# Designing a nanobody against a lamprey galectin

The target is a galectin, a member of a family of sugar-binding proteins, from lampreys (Petromyzontidae). The sequence may represent a single domain.

Target sequence: MGSLEVPYELPVADGVNFGWCLTVRGAILDNPTGFTLNLRTADGNIALHLNPRFQDGDAGRVVVLNSLLGDSWGSEERPGEFPFAAGEPFEVRLRCCEDVFRVEVNDVIPLCDFRHRAEASSITSVHISGDVSLSAVETS

Starting nanobody (VHH): QVQLVESGGGLVQAGGSLRLSCAASGFTFSVREMYWYRQAPGKEREWVAAIDPGGGLKEYADSVKGRFTISRDNAKNTVYLQMNSLKPEDTAVYYCYVFARGDYWGQGTQVTVSA

The two are predicted to dock like this:
Amino acid sequence: MGSLEVPYELPVADGVNFGWCLTVRGAILDNPTGFTLNLRTADGNIALHLNPRFQDGDAGRVVVLNSLLGDSWGSEERPGEFPFAAGEPFEVRLRCCEDVFRVEVNDVIPLCDFRHRAEASSITSVHISGDVSLSAVETS
Amino acid sequence: QVQLVESGGGLVQAGGSLRLSCAASGFTFSVREMYWYRQAPGKEREWVAAIDPGGGLKEYADSVKGRFTISRDNAKNTVYLQMNSLKPEDTAVYYCYVFARGDYWGQGTQVTVSA
């Protein structure tokens, strides 16, 4: 079994509720620019936008989180750590907690908590794009 | 109304180049990812390229990497596909796509690459 096709979409039939967990496994491609993981709603909003950038001007490598609500990007959150490396495998987990999504990369140490900006129950799909190969996209 | 209108297709000899354009309206273009797909006769539609809202993150199908370049001009609400070193297997109808308040496809533009 090779990699999943990127861009990848996983439908979420019953919305996202407390206790929901997304696990994404793959590898960063060589010479990457970045990748994007979006939790999308049916009306075109993005409840959680996760965007590791390997080149963000003078800032260098940065993970950016945001939301797109009503065609407006919200305030960016930049947690400071960059736990991704070109050509290396990765695992991202998003766990839906009461007030936040807990974002963990490579063995459970939280990268950050992202406070809910939209009702998690309105999420209808996961969309992943960019300079990654994907081996697993799973929910529980 | 979301509208996507592709242009720039045509007949070209192998090894040649074409630049496709997709003019977008009816949604906030500058905040959306934009995509190119293609469909060859008798085949399923396949993804070709994607570009993020700011234009900094670009992704390509393996079959076109190094030959095609996606770009966008947010002031003109237009996404482009520069296709170089064209091969007969690139012959297809090329579609622009966006996810906004639904899935929206352009009408397509025919690209034909002759040997």

The target site spans strands carrying Arg40, Gly44, Leu68 and Ser129, with loops contributing Pro7, Thr33, Asp71, Trp73 and Asp131. Numbering is sequential along each chain, without an antibody scheme.

All structures and outcomes here are computational predictions, not measurements, and only experiments could confirm them. Each variant is made from, and compared with, the best design so far, called the baseline. Substitutions are always in the nanobody.

## CDR1 and neighbouring CDR3

Problem: What happens when Glu33 to Leu in CDR1 is combined with Phe99 to Glu in CDR3?

Solution: The variant scores far below the baseline and has no reliable binding pose. Glu33 hydrogen-bonds to target Ser129, which leucine's side chain cannot do, and Phe99 rests against target Arg40 and Gly44. Either loss could be responsible.

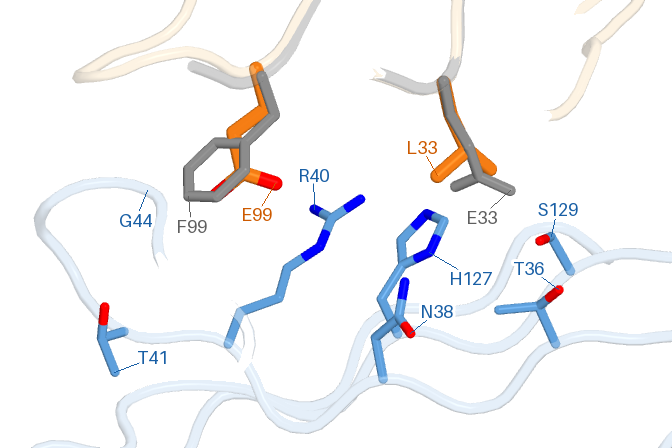
Glu33 to Leu and Phe99 to Glu, overlaid on the earlier pose near target Arg40, Gly44 and Ser129, with old side chains gray, new ones orange and target residues blue. The close-ups each come from a single predicted structure, whose polar contacts are dashed; the text counts only contacts that most of the models share.

Problem: How does Arg32 to Glu in CDR1 fare?

Solution: Predicted binding is much weaker, with no dependable pose. Arg32 forms a salt bridge with target Asp71 and a hydrogen bond to the target's Gly44 backbone. Glutamate would forfeit both and probably repel Asp71.

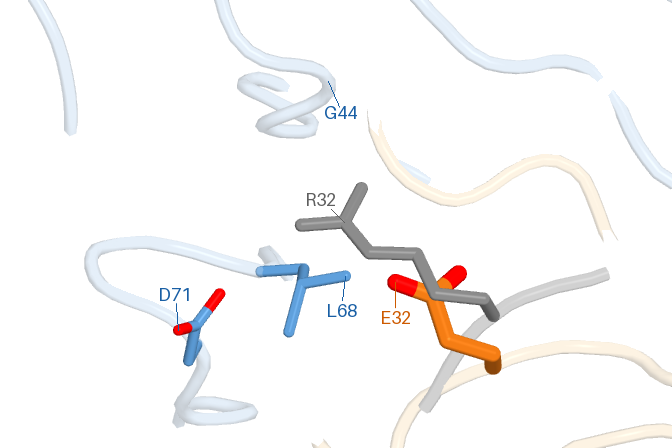
Arg32 to Glu beside target Gly44, Leu68 and Asp71.

Problem: What follows from Thr28 to Gln with Arg32 to Gly, both in CDR1?

Solution: The pair underperforms badly in silico and cannot be placed with confidence. Both original residues engage target Asp71, Thr28 through a hydrogen bond and close contact. Glycine cannot replace the arginine's salt bridge, while glutamine's own effect is unknown.

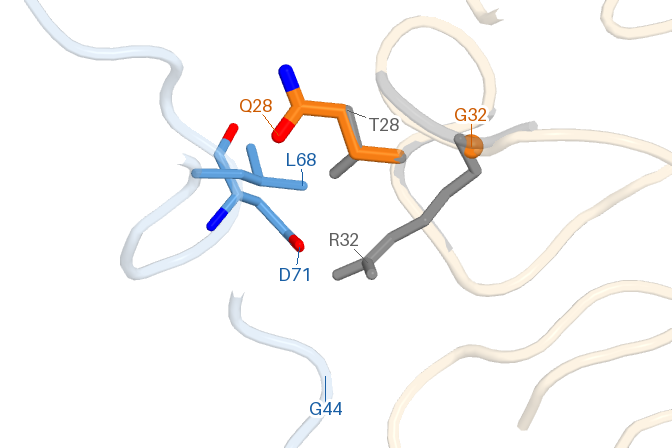
Thr28 to Gln and Arg32 to Gly, overlaid on the earlier pose near target Gly44 and Asp71.

## The edge of CDR2 and the middle of CDR1

Problem: What does Gly56 to Asp do in CDR2?

Solution: It is predicted to impair binding. Gly56 only grazes target Thr33, and aspartate makes no lasting contact. The contacts explain little, though the loop may need glycine's flexibility.

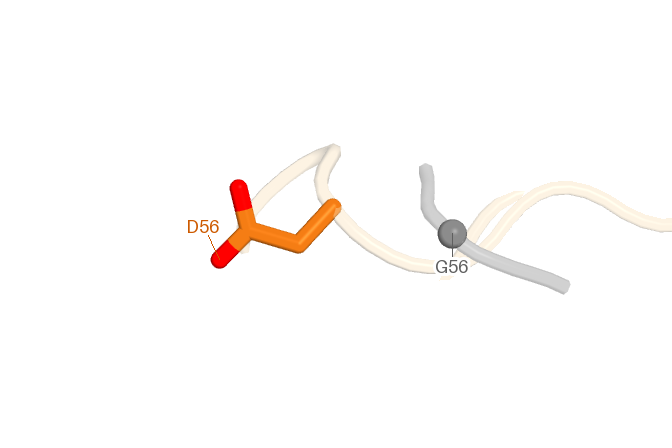
Gly56 to Asp, with no target residue close enough to draw.

Problem: How does Arg32 to Trp compare?

Solution: It scores far lower, leaving the pose uncertain. Tryptophan is large and can donate a hydrogen bond, but it lacks the positive charge that pairs with target Asp71.

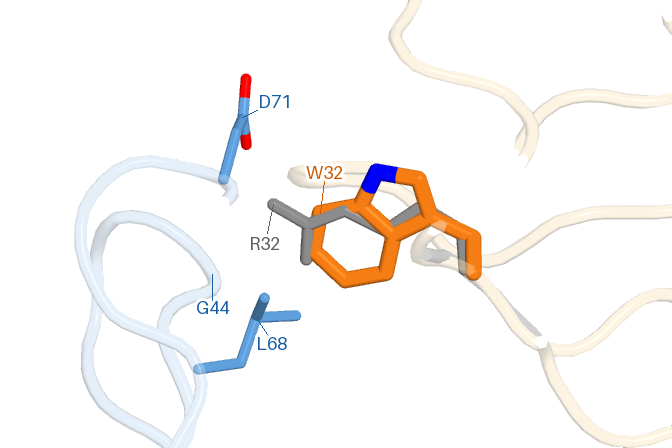
Arg32 to Trp near target Gly44, Leu68 and Asp71.

Problem: What is the effect of Val31 to Ile in CDR1 with Phe99 to Leu?

Solution: The combination is expected to reduce affinity sharply, and no trustworthy pose emerges. Val31 nestles against target Leu68 and Trp73, where isoleucine adds bulk, while leucine removes the ring facing target Arg40. Both keep hydrophobic character, so shape may matter at one or both positions.

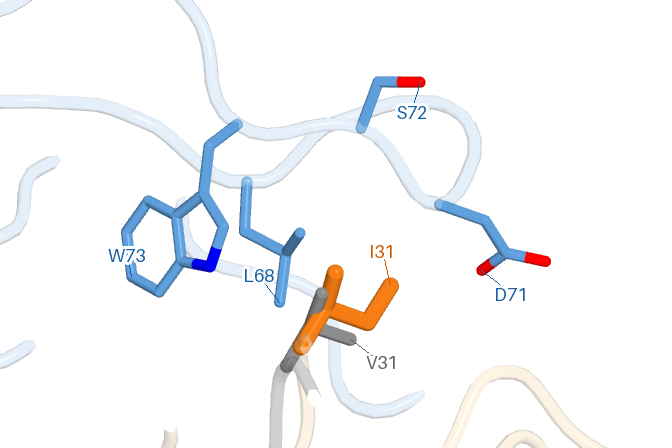
Val31 to Ile beside target Leu68 and Trp73.

Problem: And Val31 to Tyr alone?

Solution: Predicted binding is far weaker, without a convincing pose. The space beside target Leu68 and Trp73 plausibly fits valine but not a large ring.

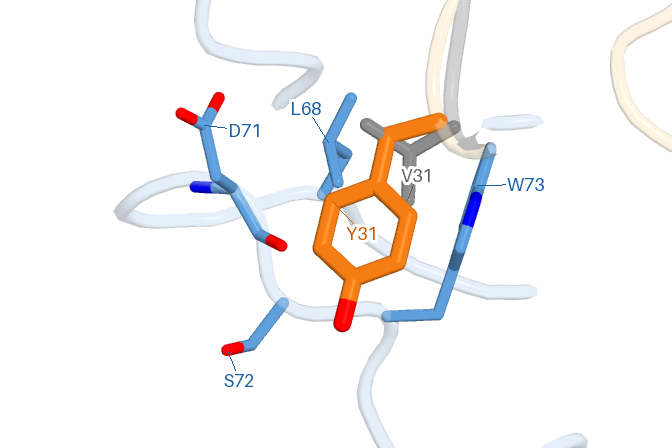
Val31 to Tyr, overlaid on the earlier pose near target Leu68 and Trp73.

Problem: What does Arg32 to Ile give?

Solution: It underperforms greatly in silico, and its placement is unresolved. Isoleucine's hydrocarbon side chain offers nothing to replace the polar bonds to target Asp71 and Gly44.

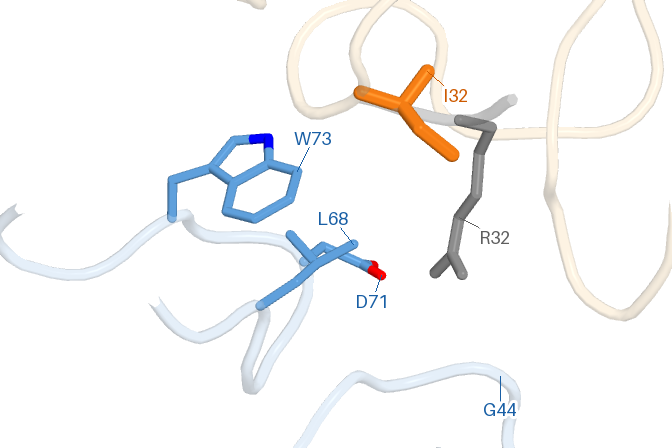
Arg32 to Ile among target Gly44, Leu68, Asp71 and Trp73.

## Around target Gly44

Problem: How does Ala100 to Ile in CDR3 perform?

Solution: The variant scores far below the baseline, with no reliable pose. Ala100 just brushes target Asp43 and Gly44. A branched side chain may crowd that turn or distort CDR3.

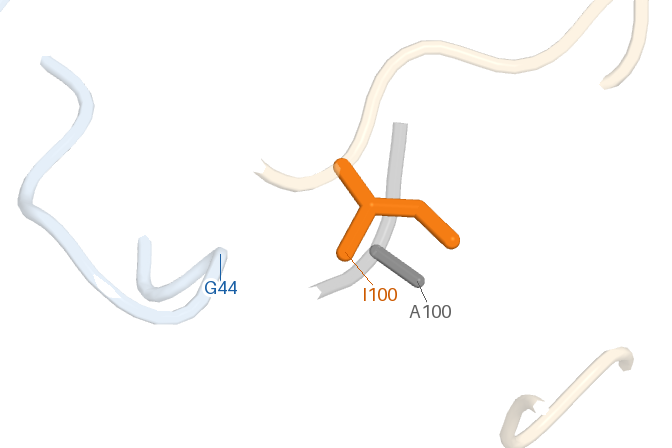
Ala100 to Ile near target Gly44.

Problem: What about Ala100 to Tyr?

Solution: This is also predicted to impair binding severely, leaving the arrangement in doubt. Alanine's faint contact with target Asp43 and Gly44 apparently does not mean there is room to fill.

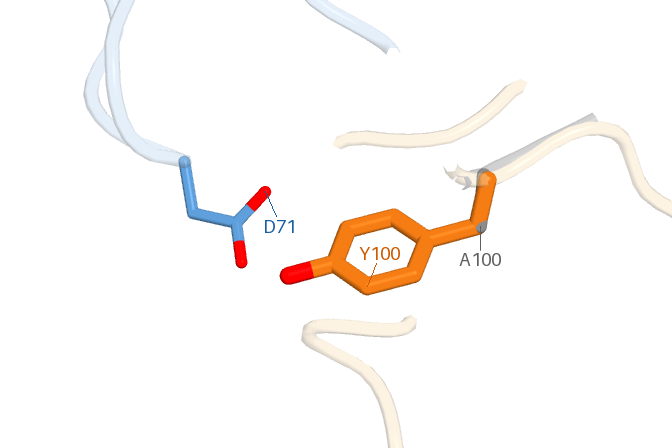
Ala100 to Tyr, overlaid on the earlier pose near target Asp71.

Problem: What results from Phe99 to His with Ala100 to Gly?

Solution: Predicted binding is much weaker, and no pose is credible. Histidine offers target Arg40 and Gly44 a smaller, more polar ring, and glycine may loosen CDR3. Their effects cannot be separated.

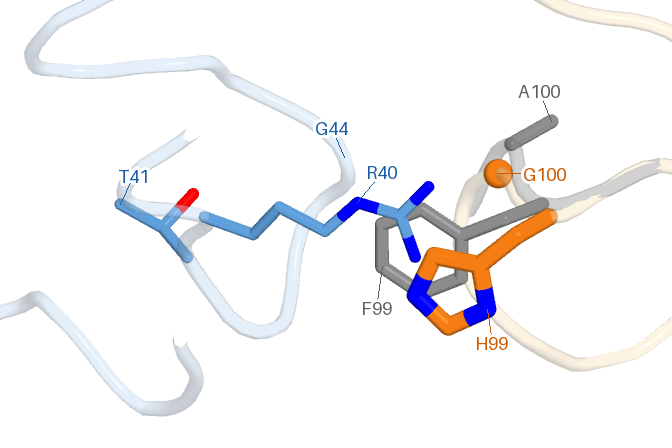
Phe99 to His and Ala100 to Gly, overlaid on the earlier pose near target Arg40 and Gly44.

Problem: How does Arg32 to Leu turn out?

Solution: It scores far lower and lacks a dependable pose. Like every replacement tried at this position, leucine removes the positive charge, suggesting that arginine's links to target Asp71 and Gly44 anchor the complex.

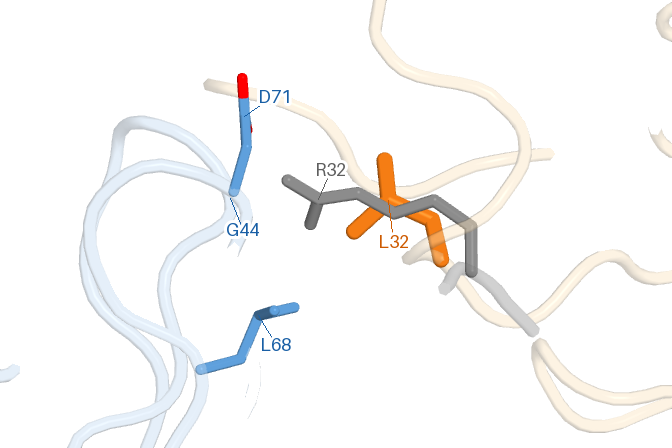
Arg32 to Leu beside target Gly44, Leu68 and Asp71.

## CDR2 and the target's strands

Problem: What does Pro53 to Ile do in CDR2?

Solution: It is expected to reduce affinity. Isoleucine presses against target Trp73, which proline only skims, but the nanobody's Leu57 loses contact with target Phe35. Removing proline's rigidity may shift the loop at a cost exceeding the local gain.

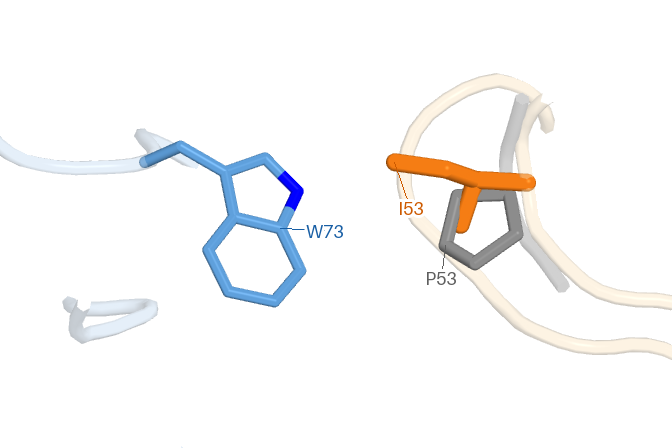
Pro53 to Ile next to target Trp73.

Problem: How do Glu33 to Thr and Phe99 to Val fare together?

Solution: They underperform heavily in silico, with the pose undetermined. Threonine may be too short to reach target Ser129, and valine too small to cover target Arg40 and Gly44. Neither is tested alone.

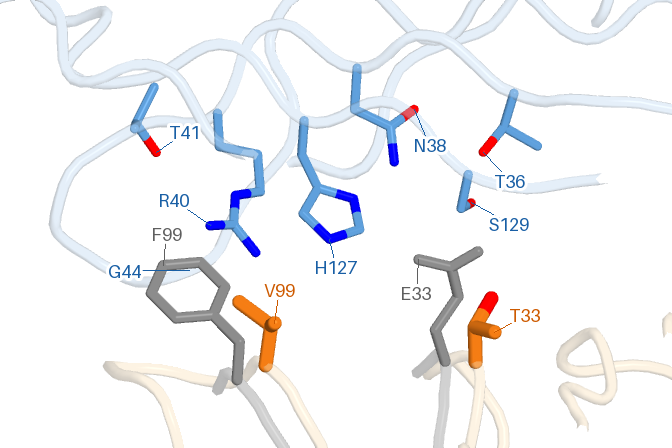
Glu33 to Thr and Phe99 to Val near target Arg40, Gly44 and Ser129.

Problem: What is the effect of Leu57 to Gln in CDR2?

Solution: It is predicted to improve binding and becomes the baseline. Leucine lies against target Thr33, Gly34 and Phe35, whereas glutamine meets target Arg53 and hydrogen-bonds to the target's Gln55 backbone. An amide seems to suit these polar neighbours.

Elsewhere, the nanobody's Val31 gains a backbone hydrogen bond to target Trp73, Pro53 settles against that same ring, and Arg32 reaches target Leu68. Its Tyr35 loses a hydrogen bond to target His127, and its Trp47 leaves target Val6. The benefit may therefore partly reflect a reseating of the whole nanobody.

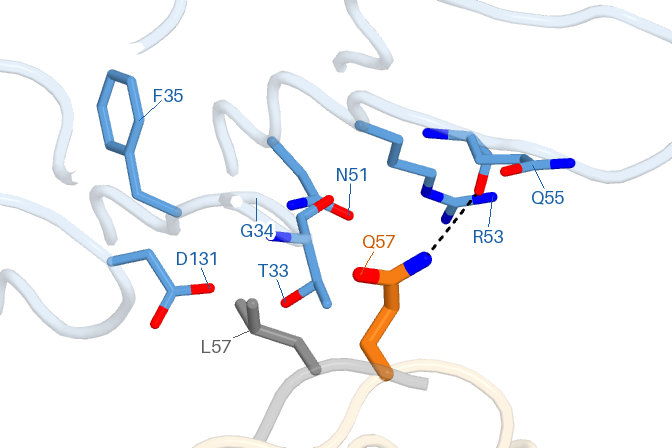
Leu57 to Gln among target Thr33, Gly34, Phe35, Arg53 and Gln55.

## The Arg40 patch and the loops beside it

Problem: On this baseline, what do Thr28 to Gly and Phe99 to Tyr do?

Solution: The variant scores far below it. Tyrosine keeps the contacts with target Arg40 and Gly44 and adds a hydrogen bond to the target's Thr41 backbone. Glycine, however, loses threonine's hydrogen bond and hardly reaches target Asp71. That loss is the likelier cause, though the pairing leaves it unproven.

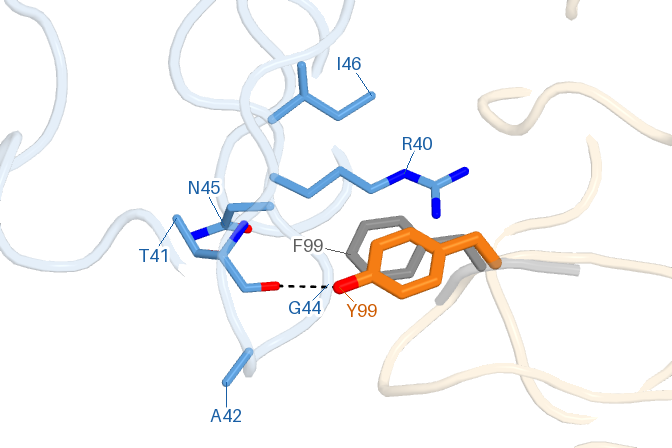
Phe99 to Tyr near target Arg40, Thr41 and Gly44.

Problem: What comes of Tyr35 to Ser in CDR1 with Phe99 to Trp?

Solution: Predicted binding is much stronger, and both substitutions are carried forward. Serine gives up tyrosine's contact with target His127 and finds no steady partner. Tryptophan still covers target Arg40 and Gly44 and extends to Ile46. Its broader ring may fill the patch better, possibly using room left by serine, but neither substitution can be credited alone.

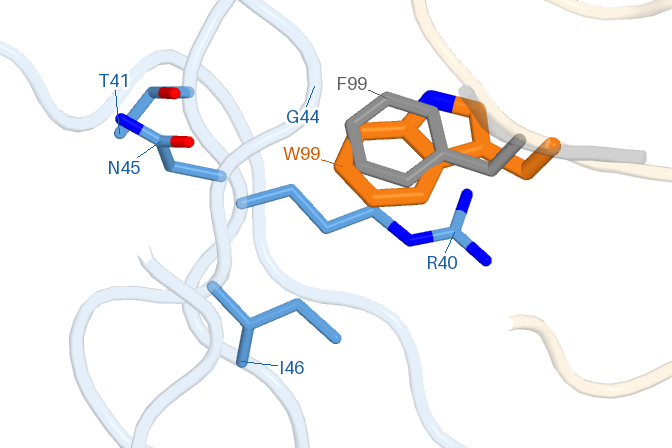
Phe99 to Trp beside target Arg40, Gly44 and Ile46.

Problem: How does Glu59 to Asn in CDR2 compare?

Solution: It outperforms the baseline in silico and is kept. Asparagine retains glutamate's contact with target Gly130 and adds hydrogen bonds to target Thr33, Asp131 and the Gly34 backbone. A neutral amide can donate hydrogen bonds and probably sits more comfortably than an acid beside Asp131.

The nanobody's Gln57 also trades target Arg53 and Gln55 for contact with Gly34 and a hydrogen bond to Asn51. The gain comes despite a lost salt bridge between the nanobody's Lys65 and target Asp131.

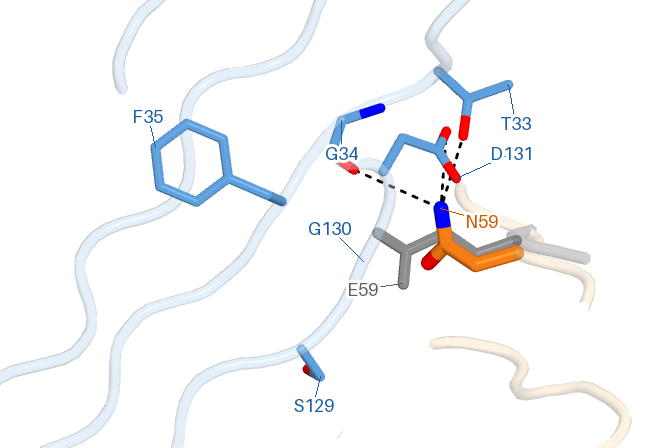
Glu59 to Asn among target Thr33, Gly34, Gly130 and Asp131.

## The whole interface

The best design carries Tyr35 to Ser, Leu57 to Gln, Glu59 to Asn and Phe99 to Trp. It scores far above the starting nanobody, and its interface is modelled with confidence.

Final sequence: QVQLVESGGGLVQAGGSLRLSCAASGFTFSVREMSWYRQAPGKEREWVAAIDPGGGQKNYADSVKGRFTISRDNAKNTVYLQMNSLKPEDTAVYYCYVWARGDYWGQGTQVTVSA

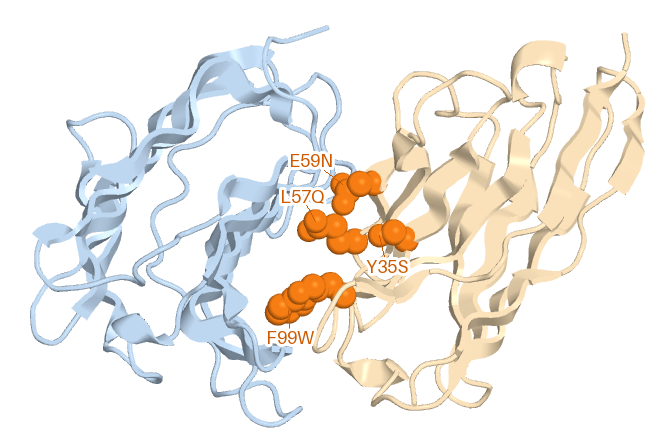
The final complex, with the target pale blue, the nanobody pale orange and the changed side chains as orange spheres.

The predictions favor a CDR1 that holds target Asp71 with Arg32, probably helped by Thr28, and sets compact Val31 against target Leu68 and Trp73. In CDR2 they favor keeping Pro53 and Gly56, with neutral amides at 57 and 59 to hydrogen-bond with target Asn51, Thr33, Gly34 and Asp131. In CDR3 they favor Trp99 over target Arg40, Gly44 and Ile46, seen only alongside Ser35, and a small alanine at 100.

They argue against removing the positive charge at 32, placing a large ring at 31, enlarging 100, or putting an acid at 56 or 59. An added contact is no guarantee of better predicted binding when another part of the interface gives way.